# Design review: a minibinder against Helicobacter dihydroneopterin aldolase/epimerase

The target is a dihydroneopterin aldolase/epimerase domain-containing protein from Helicobacter, and the sequence used may be one domain of it.

Target sequence: MEYVIFLEDWILEVVIGILPFEREKRQKIKLEGEFCYFKNQGESFLDYRELREFFKEAFLNEFGLLEEALEYFSKEIPKRFSQIQSYKITITKLEIFEDCKVAMQISHKIC

Starting minibinder, 89 residues: MSEFKRRMAEARPIFDAVKARIRTLDPLLPPGVTMTIGPILLPDALIVWVYLYDARTGRQELAMRRPIDPNSADSAYAEARRAIRRFLQ

In silico complex, binder last:
Amino acid sequence: MEYVIFLEDWILEVVIGILPFEREKRQKIKLEGEFCYFKNQGESFLDYRELREFFKEAFLNEFGLLEEALEYFSKEIPKRFSQIQSYKITITKLEIFEDCKVAMQISHKIC
Amino acid sequence: MSEFKRRMAEARPIFDAVKARIRTLDPLLPPGVTMTIGPILLPDALIVWVYLYDARTGRQELAMRRPIDPNSADSAYAEARRAIRRFLQ
Repeated sequence: MEYVIFLEDWILEVVIGILPFEREKRQKIKLEGEFCYFKNQGESFLDYRELREFFKEAFLNEFGLLEEALEYFSKEIPKRFSQIQSYKITITKLEIFEDCKVAMQISHKIC
Repeated sequence: MSEFKRRMAEARPIFDAVKARIRTLDPLLPPGVTMTIGPILLPDALIVWVYLYDARTGRQELAMRRPIDPNSADSAYAEARRAIRRFLQ
């Protein structure tokens, strides 16, 4: 059976960006994701708490560009979560401009 | 403490030493040019990245992205110095 986990409206305070003030001050981002996986009867569900911990741990890195964070996820998710077949992840910088928000998204099929 | 948090705590002094060595290049940066430096901890490597940004032109460049260890400060410095020189040409 095919399942999808959604992470929605998750606000995190992280170090991200290449400008000097971004290295010294955490900024709010929104993390959203869709994670598709298969589960046969008798197999374990994918634990969404492990997904949350993965992203919390990943942001202990001080990424530069949004693309670098997303590329990190694309390399590490297949290693950590063998059940995941595909995903879509969106990071939105909420505070970079007073009058707009900037988001970047990656979509990937693993199998 | 998770294994990743433990590894990051162990990596931080190594990164800080490399960063401090690279920061001694700051006098080479003309007004409006900034250099930013950060770590990425992979399962099998500690990575340093360095970006250069020129506010007057909007030009930005990934100057360096490489693995580091406790002995990397001088080689990372030399690599960053070369990248700064190329960026300013």

The site takes in the target's stretch from I18 to E24, its loop from N61 to L65, and the helical residues flanking that loop. It mixes hydrophobic side chains with charged ones, mostly glutamates.

All structures and binding effects here come from computation rather than measurement. Each mutant is compared with its parent, the best design up to that point. The first parent is the starting design, which cannot be placed on the target with confidence.

## 1. I40K

As a result of I40K, predicted affinity decreases. The replacement puts a flexible, charged side chain in place of a branched hydrophobic one in the binder's first strand. Neither design has a reliable pose, so contacts cannot explain the loss. I40 stays.

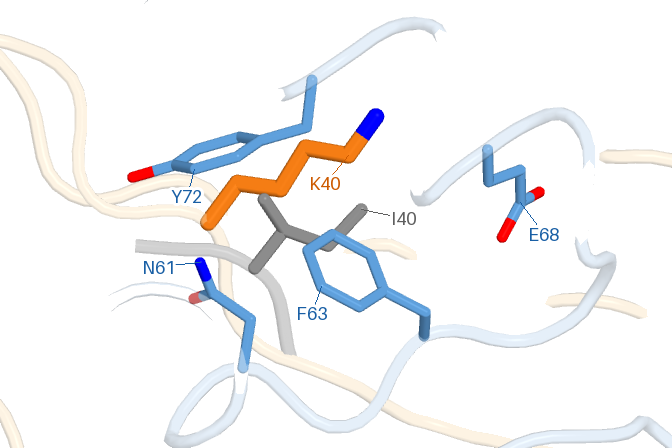
I40K, with the old side chain in gray, the new one in orange, and target residues N61, F63, E68 and Y72 in blue. These views use one predicted model apiece and draw its polar contacts as dashes; the discussion ignores those that don't recur across predictions.

## 2. I37E and G38N

Together, I37E and G38N seem to leave predicted affinity intact. The first strand gains a negative charge and loses a flexible glycine, yet the binder's placement remains uncertain. Neither replacement is kept.

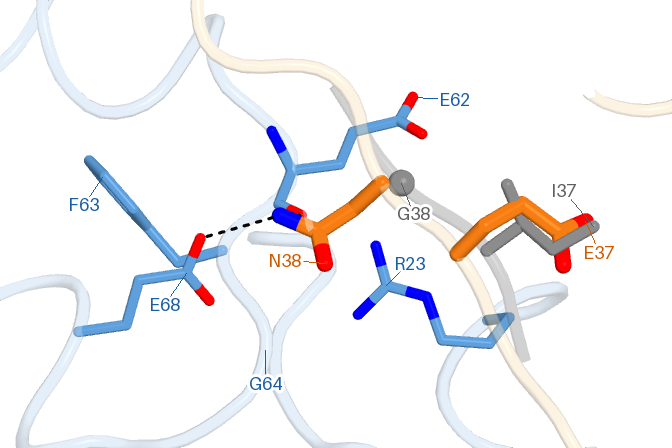
I37E and G38N, shown with target residues R23, E62, F63, G64 and E68.

## 3. F4D

Under F4D, the modelled affinity of this binder moves downward. Aspartate removes an aromatic ring from the first helix and is generally a poor helix former. Either could matter, but there is no dependable interface to check against. The parent stands.

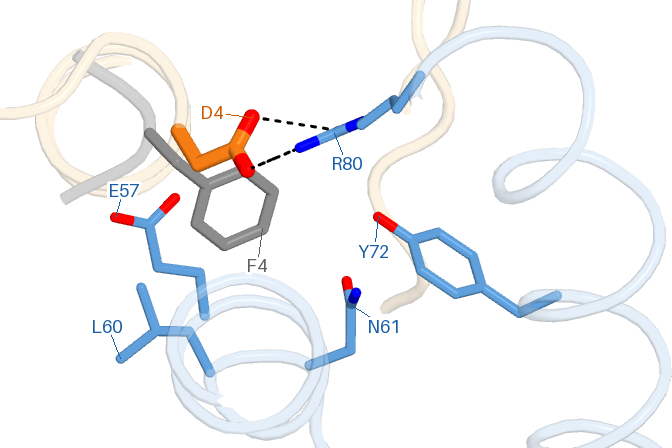
F4D, shown with target residues E57, L60, N61, Y72 and R80.

## 4. I40M and L41V

For the mutant carrying I40M and L41V, computed affinity holds steady. Both first-strand positions change shape while staying hydrophobic, and the binding mode is still unresolved. The starting design remains the parent.

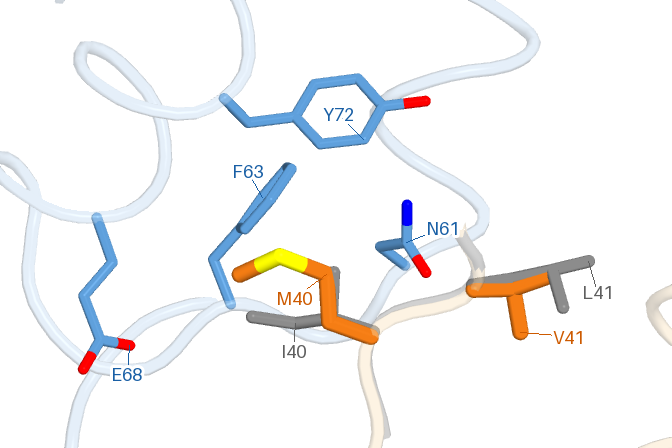
I40M and L41V, shown with target residues N61, F63, E68 and Y72.

## 5. Y51R

Per the model, Y51R probably boosts affinity for the target, and by a large margin. The binder now takes a well-defined pose. Its new arginine, in the second strand, lies against target I18 and L65 and forms a salt bridge with target E68.

Arginine appears to suit this mixed patch because its aliphatic stem can cover hydrophobic surface while its tip pairs with the carboxylate. Tyrosine has no positive charge to offer. This mutant becomes the parent.

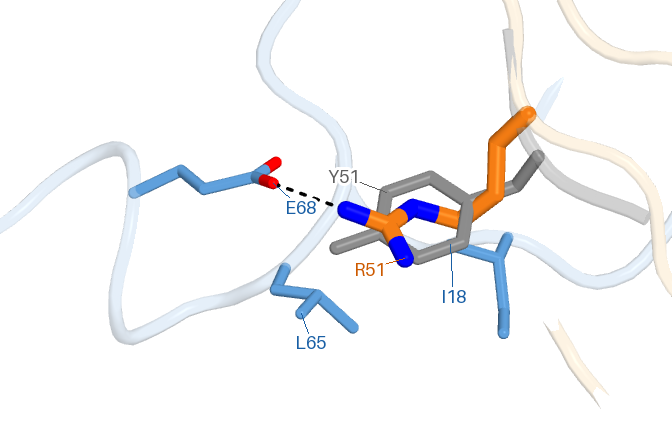
Y51R, shown with target residues I18, L65 and E68.

## 6. P39Y and R51W

As a result of P39Y and R51W, predicted affinity decreases. Tryptophan still rests on target I18 and L65 but gives up the salt bridge to E68. In the first strand, Y39 keeps the proline's packing and backbone hydrogen bond with target E62.

Elsewhere, binder K5 gains contact with target L60, and binder T36 meets target P20 and hydrogen-bonds to the I18 backbone. Binder R12 loses its hydrogen bond to the target L60 backbone, and binder I40 leaves target N61. The missing salt bridge is a plausible cause of the decline, though neither replacement is isolated. Both are dropped.

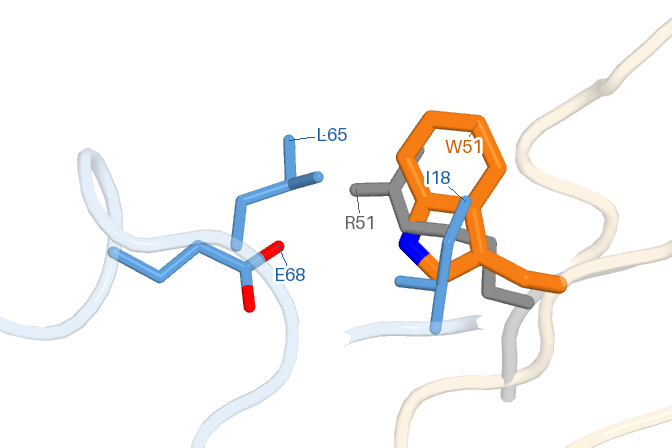
R51W, shown with target residues I18, L65 and E68.

## 7. T34S and Q60P

T34S with Q60P seems to leave modelled affinity intact. Serine in the first strand meets target P20 as threonine does, and proline in the third strand takes over glutamine's contact with target I18. These contacts apparently tolerate some change in shape. The parent is retained.

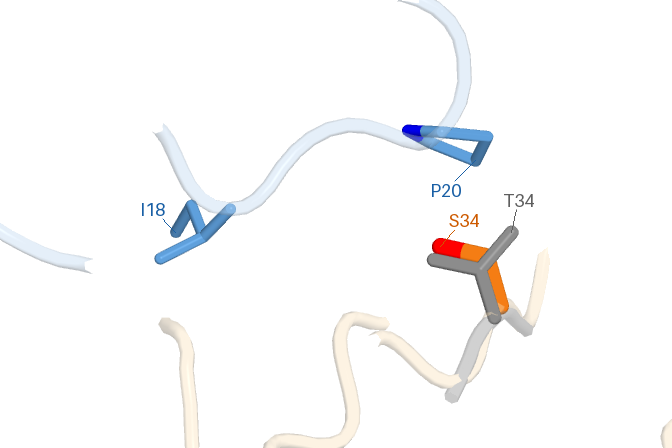
T34S, shown with target residues I18 and P20.

## 8. S2P and L41F

Under S2P and L41F, computed affinity moves sharply downward, and the pose becomes uncertain. In the parent, S2 in the binder's opening loop hydrogen-bonds to target E57, and the backbone of first-strand L41 bonds to target N61. Proline cannot donate a hydrogen bond, and a bulkier phenylalanine might displace the strand. Either could be responsible, and neither is kept.

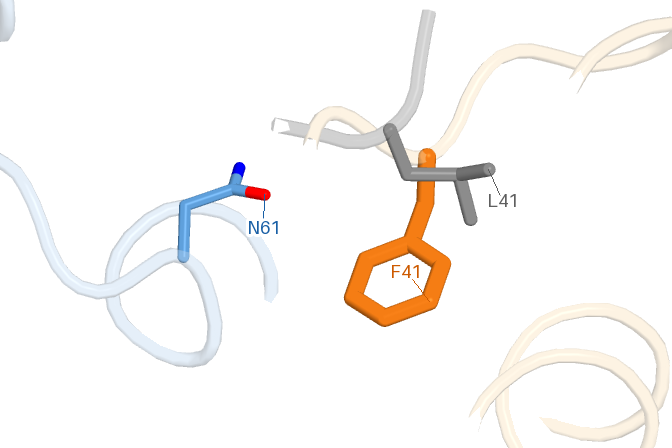
L41F, shown with target residue N61.

## 9. F4E and R51N

For the mutant carrying F4E and R51N, predicted affinity declines steeply. No reliable pose remains. The parent's F4 lies against target E57 and L60, so glutamate would bring like charges together and remove hydrophobic cover. Asparagine at binder position 51 is short and neutral, unable to reproduce the salt bridge with target E68. Both changes may contribute, and the parent stands.

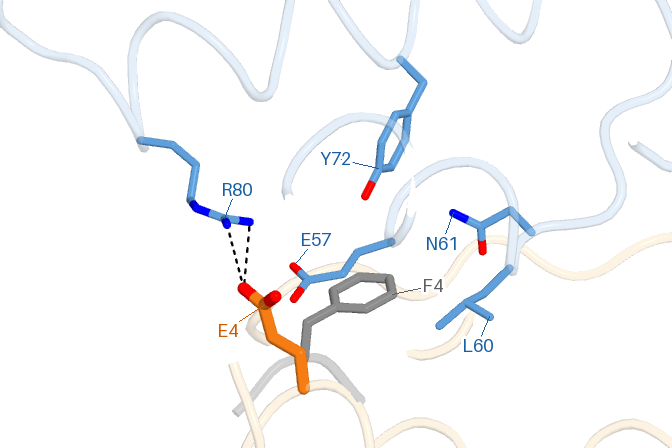
F4E, shown with target residues E57, L60, N61, Y72 and R80.

## 10. K5E and M8Y

Per the model, K5E with M8Y probably lowers affinity a great deal. Both sit in the first helix. The parent's K5 forms a salt bridge with target E53 and leans on E57, whereas E5 puts a negative charge near E53. Binder M8 touches target L60 and N61. Y8 keeps the L60 contact and hydrogen-bonds to its backbone, but loses N61, while binder R12 loses its own bond to that backbone.

Charge repulsion and a poorly fitting ring are both reasonable explanations, which this mutant cannot separate. It is set aside.

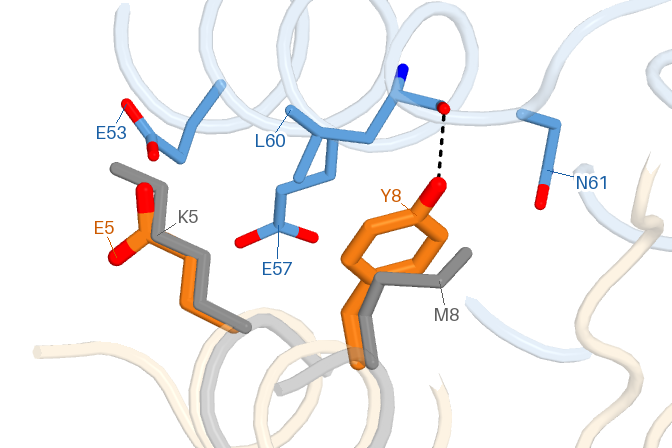
K5E and M8Y, shown with target residues E53, E57, L60 and N61.

## 11. T34M and W49T

As a result of T34M and W49T, expected affinity decreases greatly, and the binder no longer has a clear placement. In the parent, second-strand W49 spreads over target R23, E62, F63 and G64 and hydrogen-bonds to the E62 backbone. Threonine is much too small to span that surface. This is the likelier cause, although methionine could also disturb the spot where binder T34 meets target P20. Neither is carried forward.

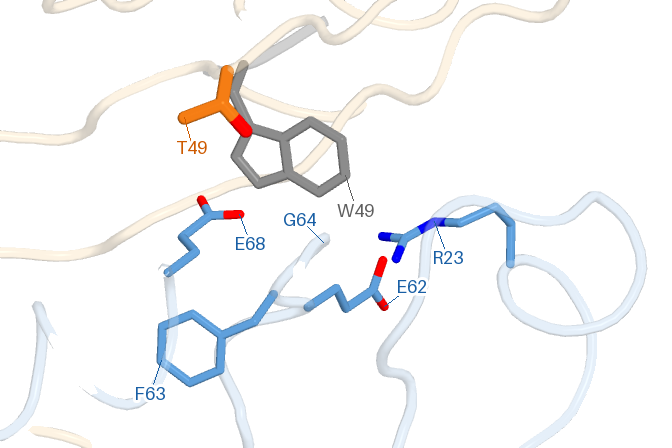
W49T, shown with target residues R23, E62, F63, G64 and E68.

## 12. K5R and R51I

K5R with R51I seems to diminish predicted affinity severely, leaving the pose unresolved. Arginine at binder position 5 preserves the charge that pairs with target E53. Isoleucine at 51 could in principle suit target I18 and L65, but cannot pair with E68. Suspicion therefore falls mainly on R51I, suggesting that hydrophobicity alone is insufficient there. The parent is unchanged.

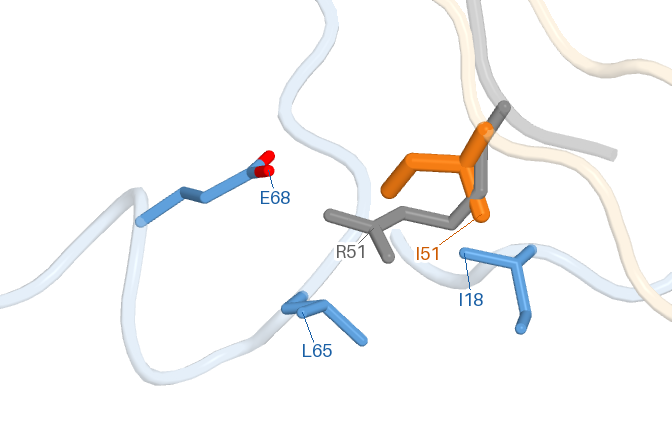
R51I, shown with target residues I18, L65 and E68.

## 13. T36A and L42E

Under T36A and L42E, modelled affinity moves strongly upward. Both lie in the first strand. Alanine keeps threonine's contact with target R23 and adds one with I18, and the backbone of neighboring binder I37 gains a hydrogen bond to R23. A smaller side chain may let the strand settle closer.

Binder L42 touches target Y72, while E42 makes no lasting contact with the target. The new contacts point toward T36A, but a contribution from L42E cannot be excluded. Both pass into the new parent.

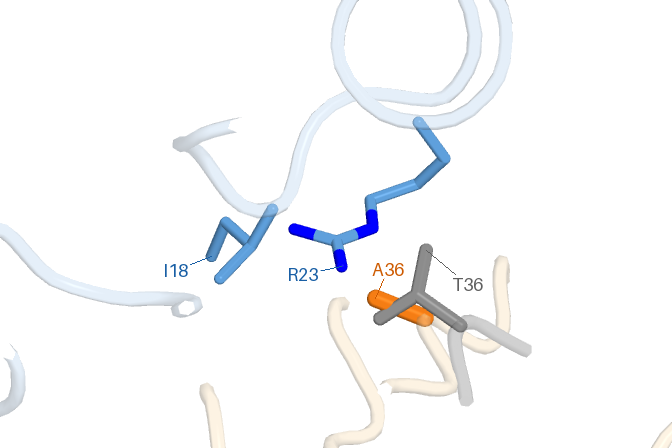
T36A, shown with target residues I18 and R23.

## 14. I40S

For the I40S mutant, computed affinity declines steeply. Isoleucine sits against target N61, F63 and Y72, whereas serine only grazes N61 and Y72. Binder P39 picks up contact with target N61, but both it and binder W49 lose their hydrogen bonds to the target E62 backbone.

Hydrophobic bulk at position 40 thus appears to support the neighboring hydrogen bonds. A preference for such bulk also fits the earlier loss with lysine and the tolerance of methionine alongside L41V. I40 stays.

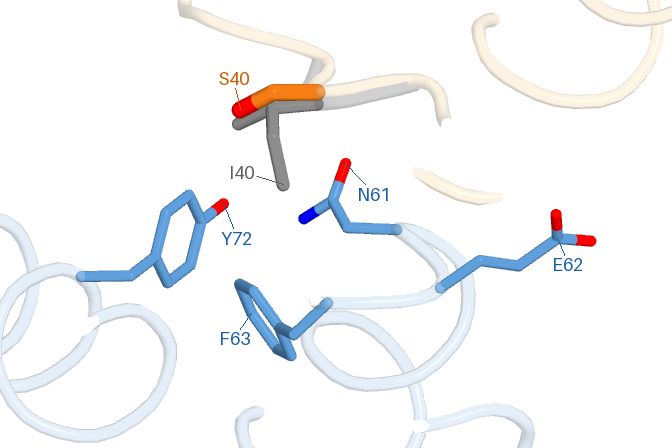
I40S, shown with target residues N61, E62, F63 and Y72.

## 15. K5E and T34S

Per the model, K5E with T34S probably does not alter affinity appreciably. Binder E5 gives up lysine's salt bridge with target E53 and only brushes L60, while S34 maintains the contact with target P20. That salt bridge looks dispensable here. This makes M8Y the stronger suspect in mutant 10, although the parents differ. Neither replacement is adopted.

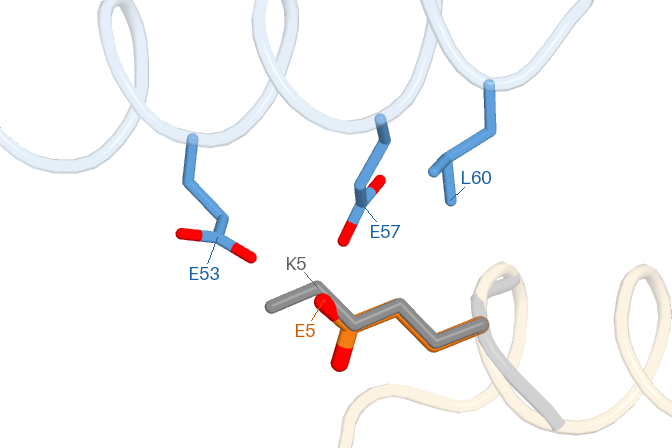
K5E, shown with target residues E53, E57 and L60.

## 16. A36S and Y77R

As a result of A36S and Y77R, predicted affinity decreases. Serine still touches target R23 but loses I18, and the hydrogen bond from the binder's I37 backbone to R23 disappears. Position 77, in the binder's second helix, has no persistent target contact with either side chain.

Serine thus resembles the original threonine, suggesting that a hydroxyl is unwelcome at 36, though Y77R could act indirectly through the fold. The parent is kept.

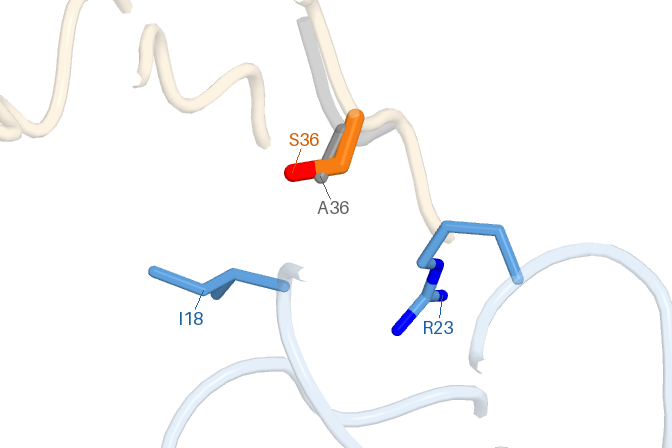
A36S, shown with target residues I18 and R23.

## The final design

The best design is mutant 13, which carries T36A, L42E and Y51R. It has a confidently modelled interface and is predicted to bind far better than the start.

Final sequence: MSEFKRRMAEARPIFDAVKARIRTLDPLLPPGVTMAIGPILEPDALIVWVRLYDARTGRQELAMRRPIDPNSADSAYAEARRAIRRFLQ

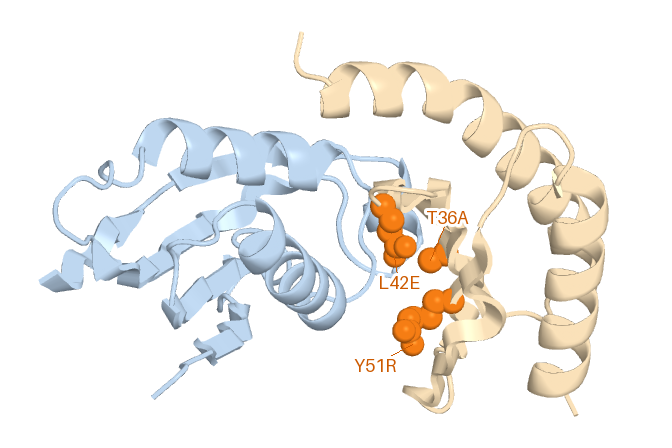
The whole final complex, with the target in pale blue, the binder in pale orange, and side chains that differ from the start as orange spheres.

## What this target wants from a binder

The predictions favor an interface built on the binder's first two strands. Single replacements give the clearest support to arginine at 51, covering target I18 and L65 while pairing with E68, and to a hydrophobic residue such as isoleucine at 40, against target N61, F63 and Y72. Paired replacements suggest keeping tryptophan at 49, across target R23 and the loop around F63, and a small nonpolar residue at 36. Backbone hydrogen bonds from binder positions 37, 39 and 41 accompany this packing.

In the first helix, the predictions tentatively favor F4 and M8 against target L60. Binder positions 34 and 60 tolerate the replacements tried in mutant 7, and the positive charge at 5 appears optional.

The changes to avoid, on these predictions, are removing the positive charge at 51, placing a polar or charged residue at 40, and putting an acid at 4. With less certainty, they also argue against shrinking W49, adding a hydroxyl at 36, placing tyrosine at 8, and combining S2P with L41F.